# A minibinder against a Mangrovibacterium four-helix bundle

A lone tryptophan sat in the binding site of the target, a four-helix bundle protein from Mangrovibacterium. Along its helix lay a cluster of acidic side chains on one side and a mostly nonpolar stretch on the other. The starting design, a 63-residue minibinder, met this surface with an N-terminal loop and two helices.

Target sequence: MTTPDQINFRNEMKIRLRTFVLDLLKMTEQIPYSQESKTLKAQLIRSGSSVYANYRAACRARSRNEFFAKLSIVVEEADETEMWLDLLILSEISNNDQTKRLHNESLEILKIMATARKNSN

Starting binder sequence: MRRFFSRRSYFRFRRRIERVIRALESSNSSSSKDSDDSGSSSGKRRKLLRILELLLEEIEAAL

Predicted complex (target, then binder):
């Protein structure tokens, strides 16, 4: 029961999430190496990549229950991604404009995904 | 608009934060460092650990 508007939204969202992951990779590449930055980078990239991967899986769901379950994972990983970006900024390990922009984007992604999950229940 | 959405999310964040703390402490323990040398990564490690510990307290208070 996917409408043309829903298909278009999902396609645009996949592009947005892919861009978000690529931008996370670019931003973290610029952080000076340390055990702290390496640890936070690993967590951030894992959770950010998971947002994209699980959203794609949600779009391929074969049942309403599978869609809701995958989207619930997306919301949790988006929430975690926002947290790691917040910690990079608060710790001053990475607090430049690029990092702050990505933090704001993670908040928007989280809001969008939480709303989509609520509407799919 | 930083909000945890469920108790499950709070538990998941706690577990992730605890793993990071363990990783940072294990690296320092491997070096067997007792010094409070804040020259570069050691100072940032202590700051990050303090922030993580405060965040854990906030999460525990919300549970």
């Amino acid at each position: 029961m996917t409408t043309p508007d829903q298909i278009n939204f999902r396609n645009e969202m996949k592009i947005r999430l892919r861009t978000f992951v690529l931008d996370l990779l670019k931003m973290t590449e610029q952080i000076p190496y340390s055990q702290e930055s390496k640890t936070l980078k690993a967590q951030l990239i894992r959770s950010g990549s998971s947002v994209y991967a699980n959203y794609r899986a949600a779009c391929r769901a074969r049942s309403r229950n599978e869609f809701f379950a995958k989207l619930s994972i997306v919301v949790e990983e988006a929430d975690e991604t926002e947290m790691w970006l917040d910690l990079l900024i608060l710790s001053e390990i990475s607090n430049n404009d690029q990092t702050k922009r990505l933090h704001n984007e993670s908040l928007e992604i989280l809001k969008i995904m939480a709303t989509a999950r609520k509407n799919s229940n | 608009m930083r909000r945890f959405f469920s108790r499950r999310s709070y538990f998941r964040f706690r577990r992730r934060i605890e793993r990071v703390i363990r990783a940072l402490e294990s690296s320092n323990s491997s070096s067997s460092k007792d010094s409070d040398d804040s020259g570069s990564s050691s100072g940032k490690r202590r700051k990050l650990l303090r922030i993580l510990e405060l965040l854990l307290e906030e999460i525990e208070a919300a549970l």

Every structure and every effect on binding here was a judgment from a prediction model, with nothing measured. Each variant was made from, and compared with, the best design up to that point, called the reference. Target residues are labelled as such, and all others belong to the binder.

## Helix 2 and the edges of the interface

The first variant combined I51V and L55E in helix 2. I51 had rested against target L90 and S91, and L55 against target M83 and L87. Predicted binding was essentially unchanged, and the starting design remained the reference. Valine kept the same partners, while glutamate only grazed the nonpolar pair, suggesting that the interface depended little on this packing.

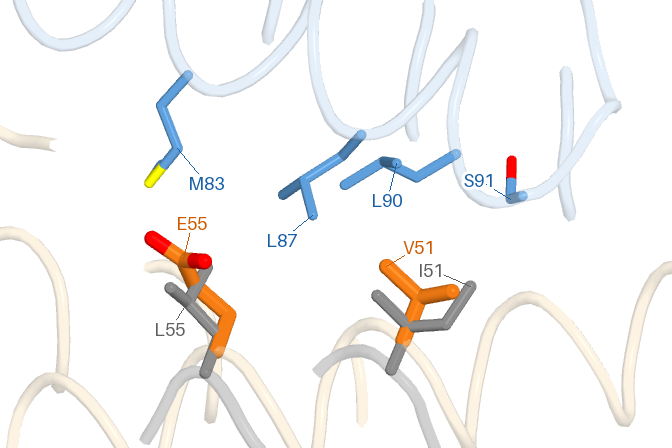
I51V and L55E beside target M83, L87, L90 and S91, with old side chains gray, new ones orange and target residues blue. These views use one predicted model apiece and draw its polar contacts as dashes; the text follows the consensus of the predictions, so the two can differ.

R2L replaced a loop arginine that had no lasting contact with the target. The calculation showed no real preference, and the change was dropped. Leucine found no partner either.

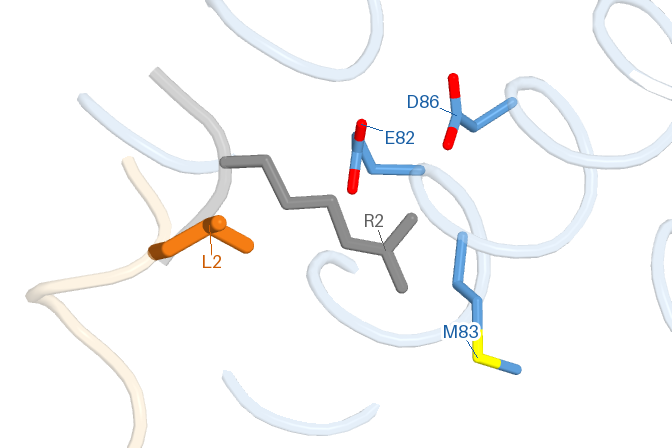
R2L near target E82, M83 and D86.

Next came L24F with I51P. L24 in helix 1 had touched target Q35 and E36, and I51 target L90 and S91. This was a poorer predicted binder and was discarded. It could not be placed reliably on the target, so its contacts were unknown. Proline lacks the backbone hydrogen-bond donor a helix uses and may have disturbed helix 2, though the bulkier phenylalanine could also have contributed.

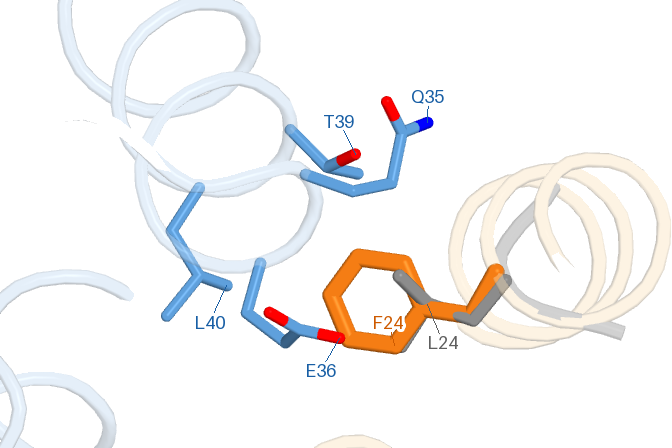
L24F, with the variant overlaid on the reference pose, near target Q35, E36, T39 and L40.

## The loop and helix 1 at the acidic patch

F5R and F13M replaced two aromatic rings. F5 in the loop had lain against target D79 and A114, and F13 in helix 1 against target D79 and E80. Predicted affinity increased, and the variant became the reference. R5 formed a salt bridge with target D79, while M13 lay against target E80 and M83. A positive charge plausibly suited the carboxylate better than a ring, and flexible methionine reached a nonpolar neighbor, but their contributions could not be separated.

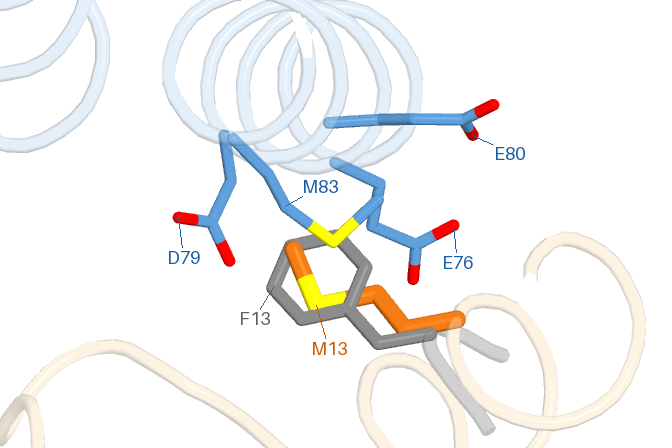
F13M among target E76, D79, E80 and M83.

S9H enlarged a helix 1 serine that had only brushed target E76. The calculation favored it, and it was carried forward. Histidine packed against target E76 and hydrogen-bonded to target D79. Its polar ring probably spanned a gap that serine was too short to cross.

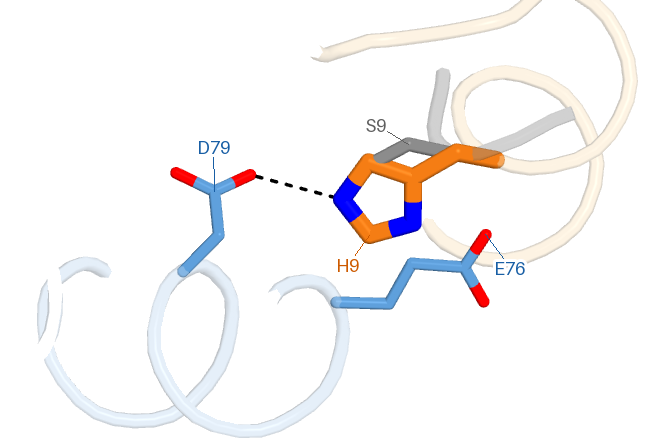
S9H beside target E76 and D79.

F4E, R12K and R16K came together. F4 had covered target V75, D79 and L110, R12 had paired with target E76, and R16 had formed a salt bridge with target E80 while lying against target R46. Predicted binding was weaker, so the reference stood. E4 lost hold of the target, K12 paired with target E77 instead, and K16 kept its bridge. Lost loop packing, an added acid near an acidic surface, or the shifted pairing could each have been responsible.

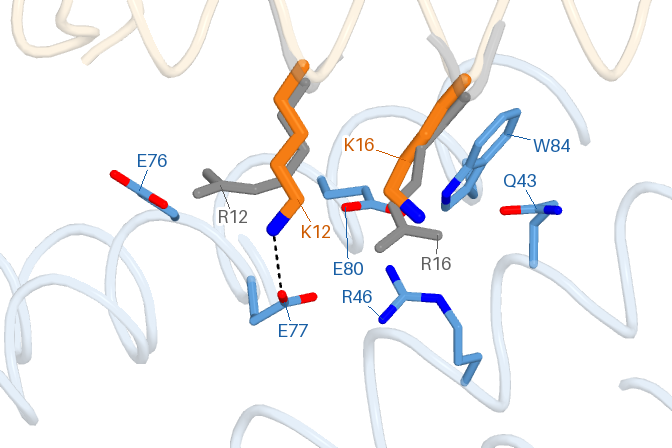
R16K and R12K with target R46, E76, E77 and E80.

R2L was then paired with R16F. In this reference R2 made salt bridges to target D79 and E82, and R16 made one to target E80. Predicted affinity decreased sharply, and neither change was kept. No dependable binding arrangement emerged, but removing two positive charges that faced acids was a likely cause.

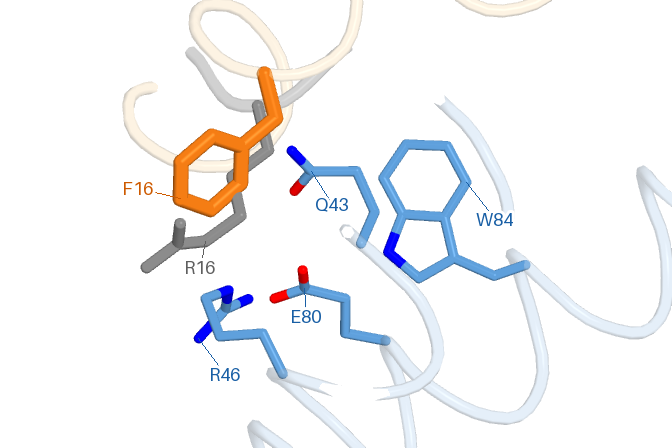
R16F near target Q43, R46, E80 and W84.

H9N exchanged the histidine touching target E76 and D79 for a smaller amide. It was disfavored by the calculation, and H9 stayed. Asparagine preserved the hydrogen bond to target D79 but lost the packing against target E76. The ring therefore seemed to supply more than a hydrogen bond, and new contacts from R12 and M13 did not make up the difference.

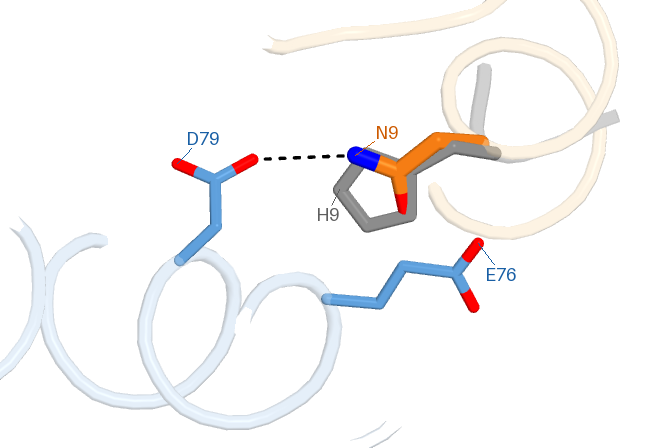
H9N beside target E76 and D79.

## The two ends of the binding surface

Another variant carried R5Y, L24Y and L48R. R5 had paired with target D79, L24 had touched target Q35 and E36, and L48 in helix 2 had nestled among target E36, L40 and S91. The result was a much poorer predicted binder, which was set aside. Y5 touched target D79 without a salt bridge, and Y24 retained only target E36. R48 left target L40, lying against target S91 and I93 and hydrogen-bonding to the serine's backbone. Neighboring contacts shifted too. Losing both a charge pair and nonpolar packing may have outweighed the gains.

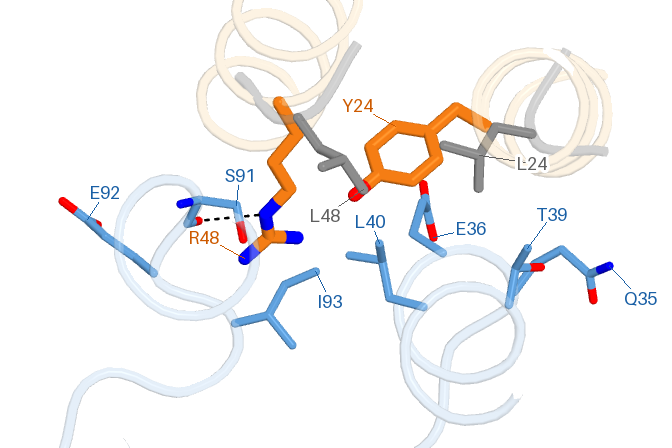
L48R and L24Y with target Q35, E36, L40, S91 and I93.

F4R and S6D altered the loop, where F4 had packed against target V75, D79 and L110 and S6 had skimmed target E76. Predicted affinity decreased, and the reference was retained. Neither new residue held a contact, and the salt bridges from R2 and R5 disappeared. The loop had apparently loosened, despite an extra arginine near the acids.

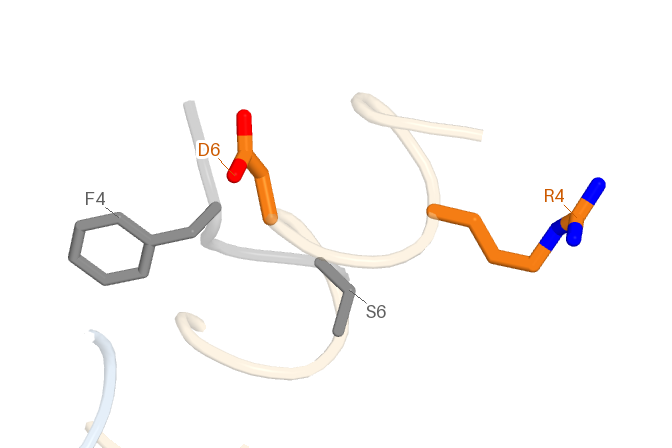
F4R and S6D, with the earlier binder superimposed on the new pose.

K44I replaced a helix 2 lysine that leaned on target I93. Predicted binding stayed about level, and the change was not adopted. Isoleucine touched the same residue, so lysine's hydrocarbon stem had probably served equally well. Contacts gained elsewhere, including a hydrogen bond from the F4 backbone to target R117, brought no evident benefit.

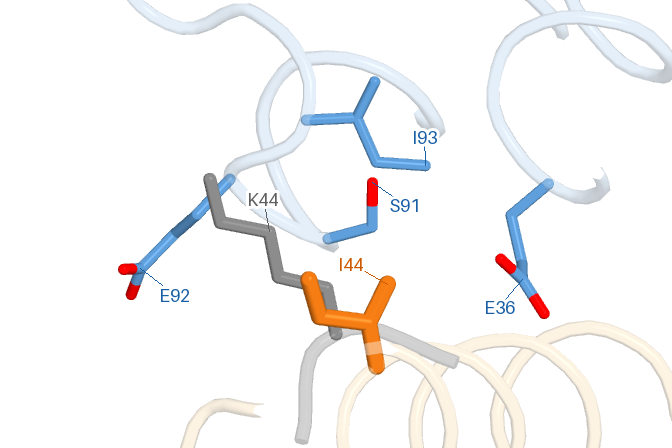
K44I near target E36, S91, E92 and I93.

## Along helix 1

R16K, A23I and L54Q were introduced together. R16 had paired with target E80 while pressing against the like-charged target R46, A23 had scarcely reached target Q35 and T39, and L54 had no regular partner. Predicted binding was stronger, and all three entered the reference. K16 kept the salt bridge and remained near target R46 without packing against it, while I23 settled onto target T39. R12 lost its bridge to target E76. Less crowding of positive charges and fuller packing at position 23 were both plausible reasons, though neither was isolated.

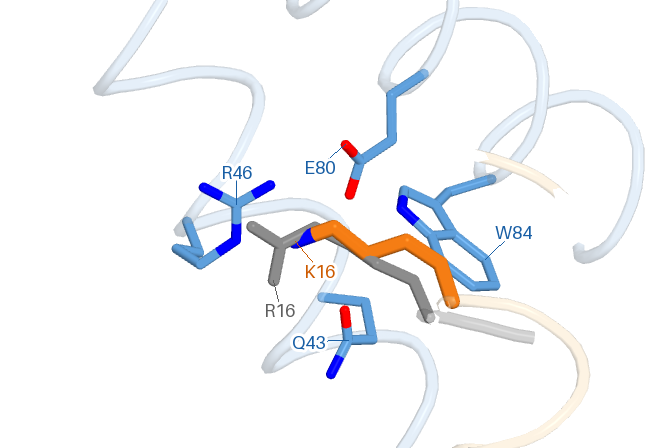
R16K among target Q43, R46, E80 and W84.

H9I and R12T changed two residues facing the acids. H9 had engaged target E76 and D79, and R12 now bridged to target E77 and E80, close to target R46. The calculation strongly disfavored the pair, and it was dropped. I9 still touched target E76 but could not hydrogen-bond through its side chain, and T12 made no stable contact. The combined loss of polar interactions probably explained the decline.

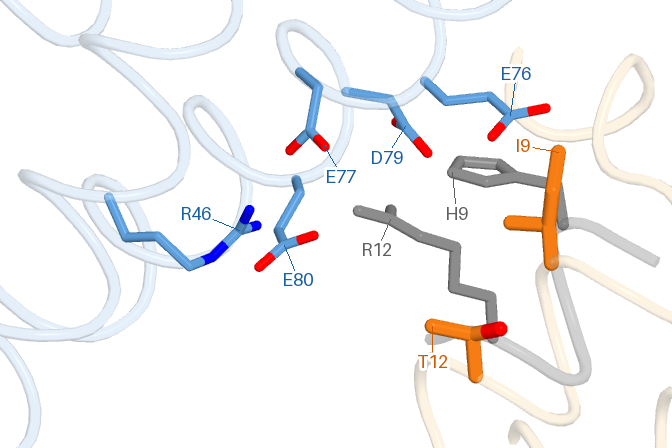
H9I and R12T with target R46, E76, E77, D79 and E80.

E18R and R19A in helix 1 accompanied S42V in the connecting loop. None of the original residues consistently touched the target. Predicted affinity hardly moved, leaving the reference in place. The replacements also stayed out of contact, and R12 lost its bridge to target E80 at no apparent cost.

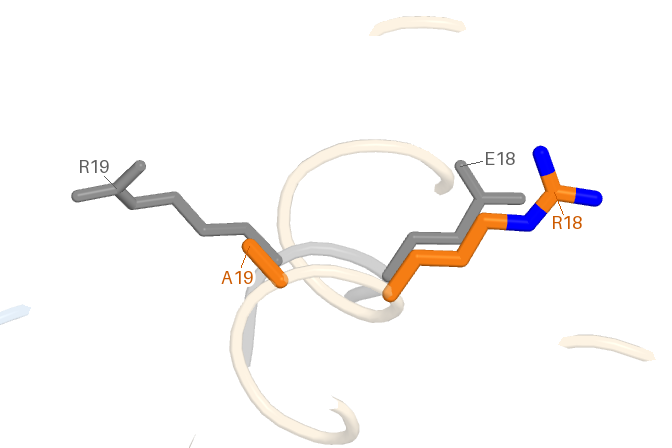
R19A and E18R on the binder.

R5A and H9R replaced the arginine paired with target D79 and the histidine contacting target E76 and D79. Predicted binding was far weaker, and both originals were kept. A5 had no partner, R9 sat near the positively charged target R117, and F4 slipped off target V75 and D79. R12 regained its bridge to target E76, but abandoning the aspartate and bringing like charges together likely mattered more.

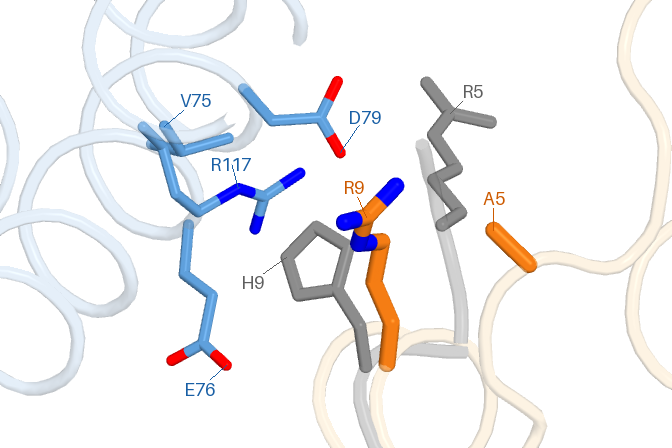
H9R and R5A near target V75, E76, D79 and R117.

S26A changed a helix 1 serine with no persistent target contact. The variant was a comparable predicted binder and was not taken forward. Alanine likewise stayed clear of the target.

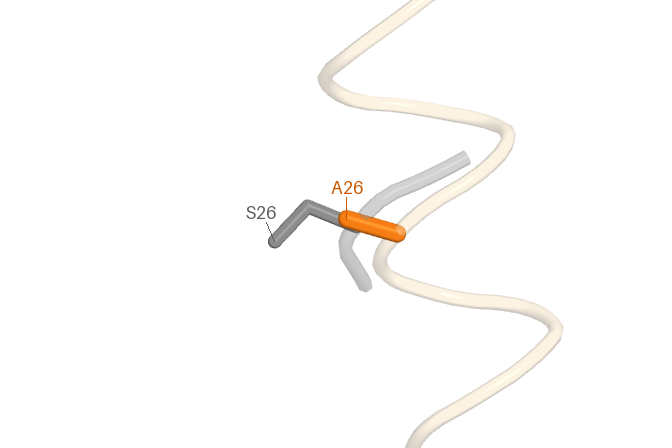
S26A on the binder.

## The target's neighboring helix and the nonpolar flanks

R5H, I23V and L24E were tried as a set. R5 had bridged to target D79, I23 had rested on target T39, and L24 on target Q35 and E36. A large decrease in predicted affinity followed, so the reference held. H5 only grazed target V75, V23 hardly reached target Q35 and T39, and F4 lost contact with target D79. E24 hydrogen-bonded to target T39 but lay against target E36. A lost salt bridge, thinner packing and repulsion between glutamates may all have contributed.

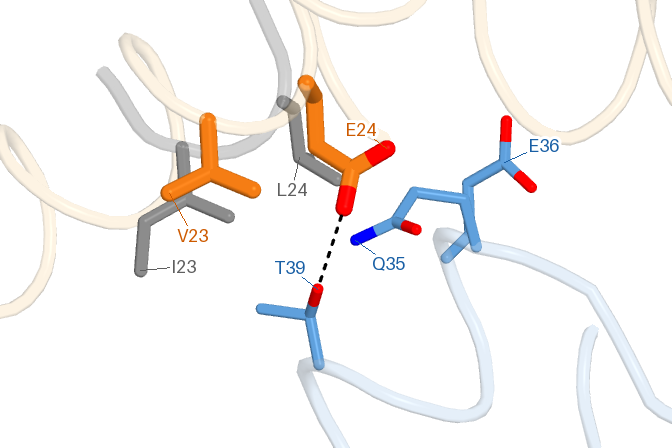
L24E and I23V beside target Q35, E36 and T39.

R45H replaced a helix 2 arginine that packed against target E36 and formed a salt bridge with it. The calculation rated the two designs about equally, and R45 remained. Histidine kept the packing and made a hydrogen bond, apparently an adequate substitute for the charge pair here.

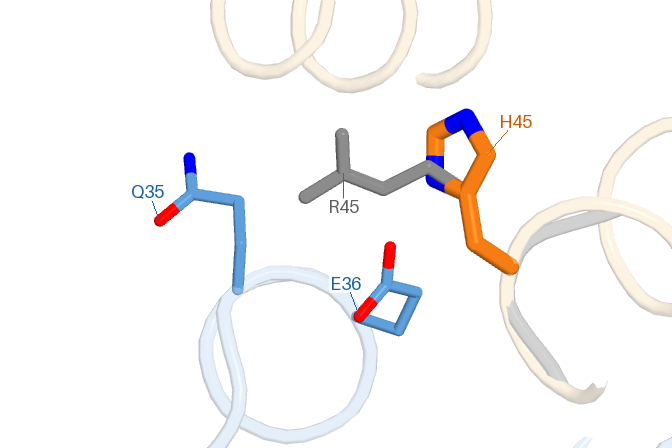
R45H beside target Q35 and E36.

F4E, Y10L and L55I spanned the loop and both helices. F4 had covered target V75, D79 and L110, Y10 had no steady partner, and L55 had touched target M83 and L87. Predicted binding was much the same, and the reference was kept. E4 and L10 made no lasting contacts, while I55 preserved the leucine's. Meanwhile R3 formed salt bridges with target D79 and E82 and packed against target L110, possibly compensating for the missing ring.

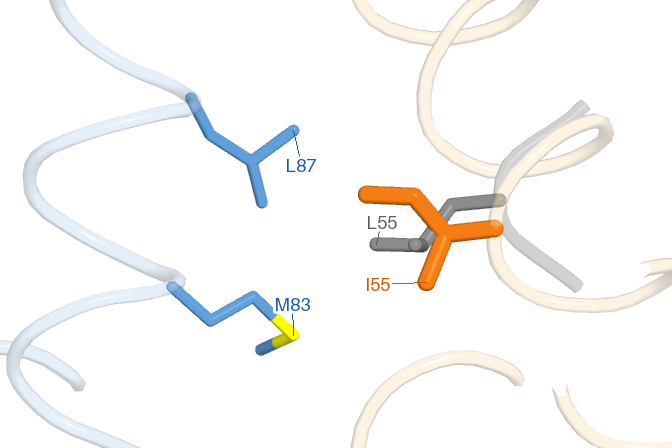
L55I beside target M83 and L87.

## The whole interface

The best design carried F5R, S9H, F13M, R16K, A23I and L54Q. It was a far better predicted binder than the starting design, and its interface was modelled with confidence.

Final binder sequence: MRRFRSRRHYFRMRRKIERVIRILESSNSSSSKDSDDSGSSSGKRRKLLRILEQLLEEIEAAL

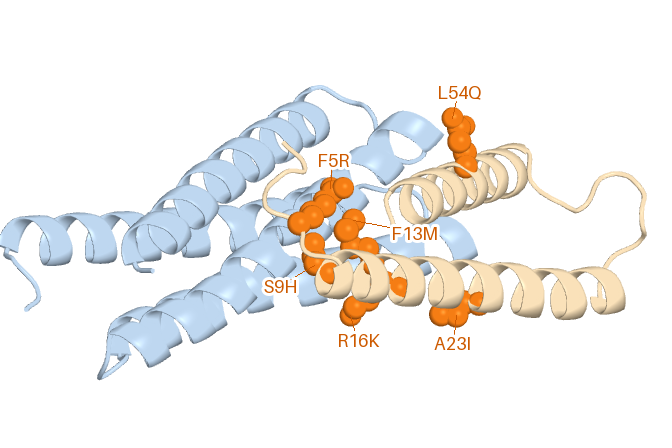
The final complex, with the target pale blue, the binder pale orange and side chains that differ from the start as orange spheres.

The predictions favored well-placed positive and polar groups against the target's acidic patch. Arginine at position 5 and histidine at position 9 converged on target D79. The evidence was cleanest for histidine, which both packed and hydrogen-bonded and was preferred to serine and asparagine in single changes. R12 and K16 supplied long, positive side chains for target E77 and E80, although both positions were only varied alongside others.

Around these charges, the favored design used nonpolar packing: F4 on target V75 and L110, M13 and I17 on target M83, V20 on target W84, I23 on target T39, L24 on target Q35 and E36, and L48 on target L40. I17 and V20 were never varied, and F4 appeared dispensable in a variant where R3 took over some of its contacts. Positions 44, 45, 51 and 55 tolerated some substitutions, and changes confined to residues outside the interface gained nothing.

The calculation disfavored variants that removed the salt bridge from position 5, stripped the charge from position 12 or 16, or introduced like charges beside target R117 or E36. Variants with proline at position 51 or arginine at position 48 were disfavored too. All of these came in combinations, so they are best read as patterns to avoid, with the cost of each change unknown.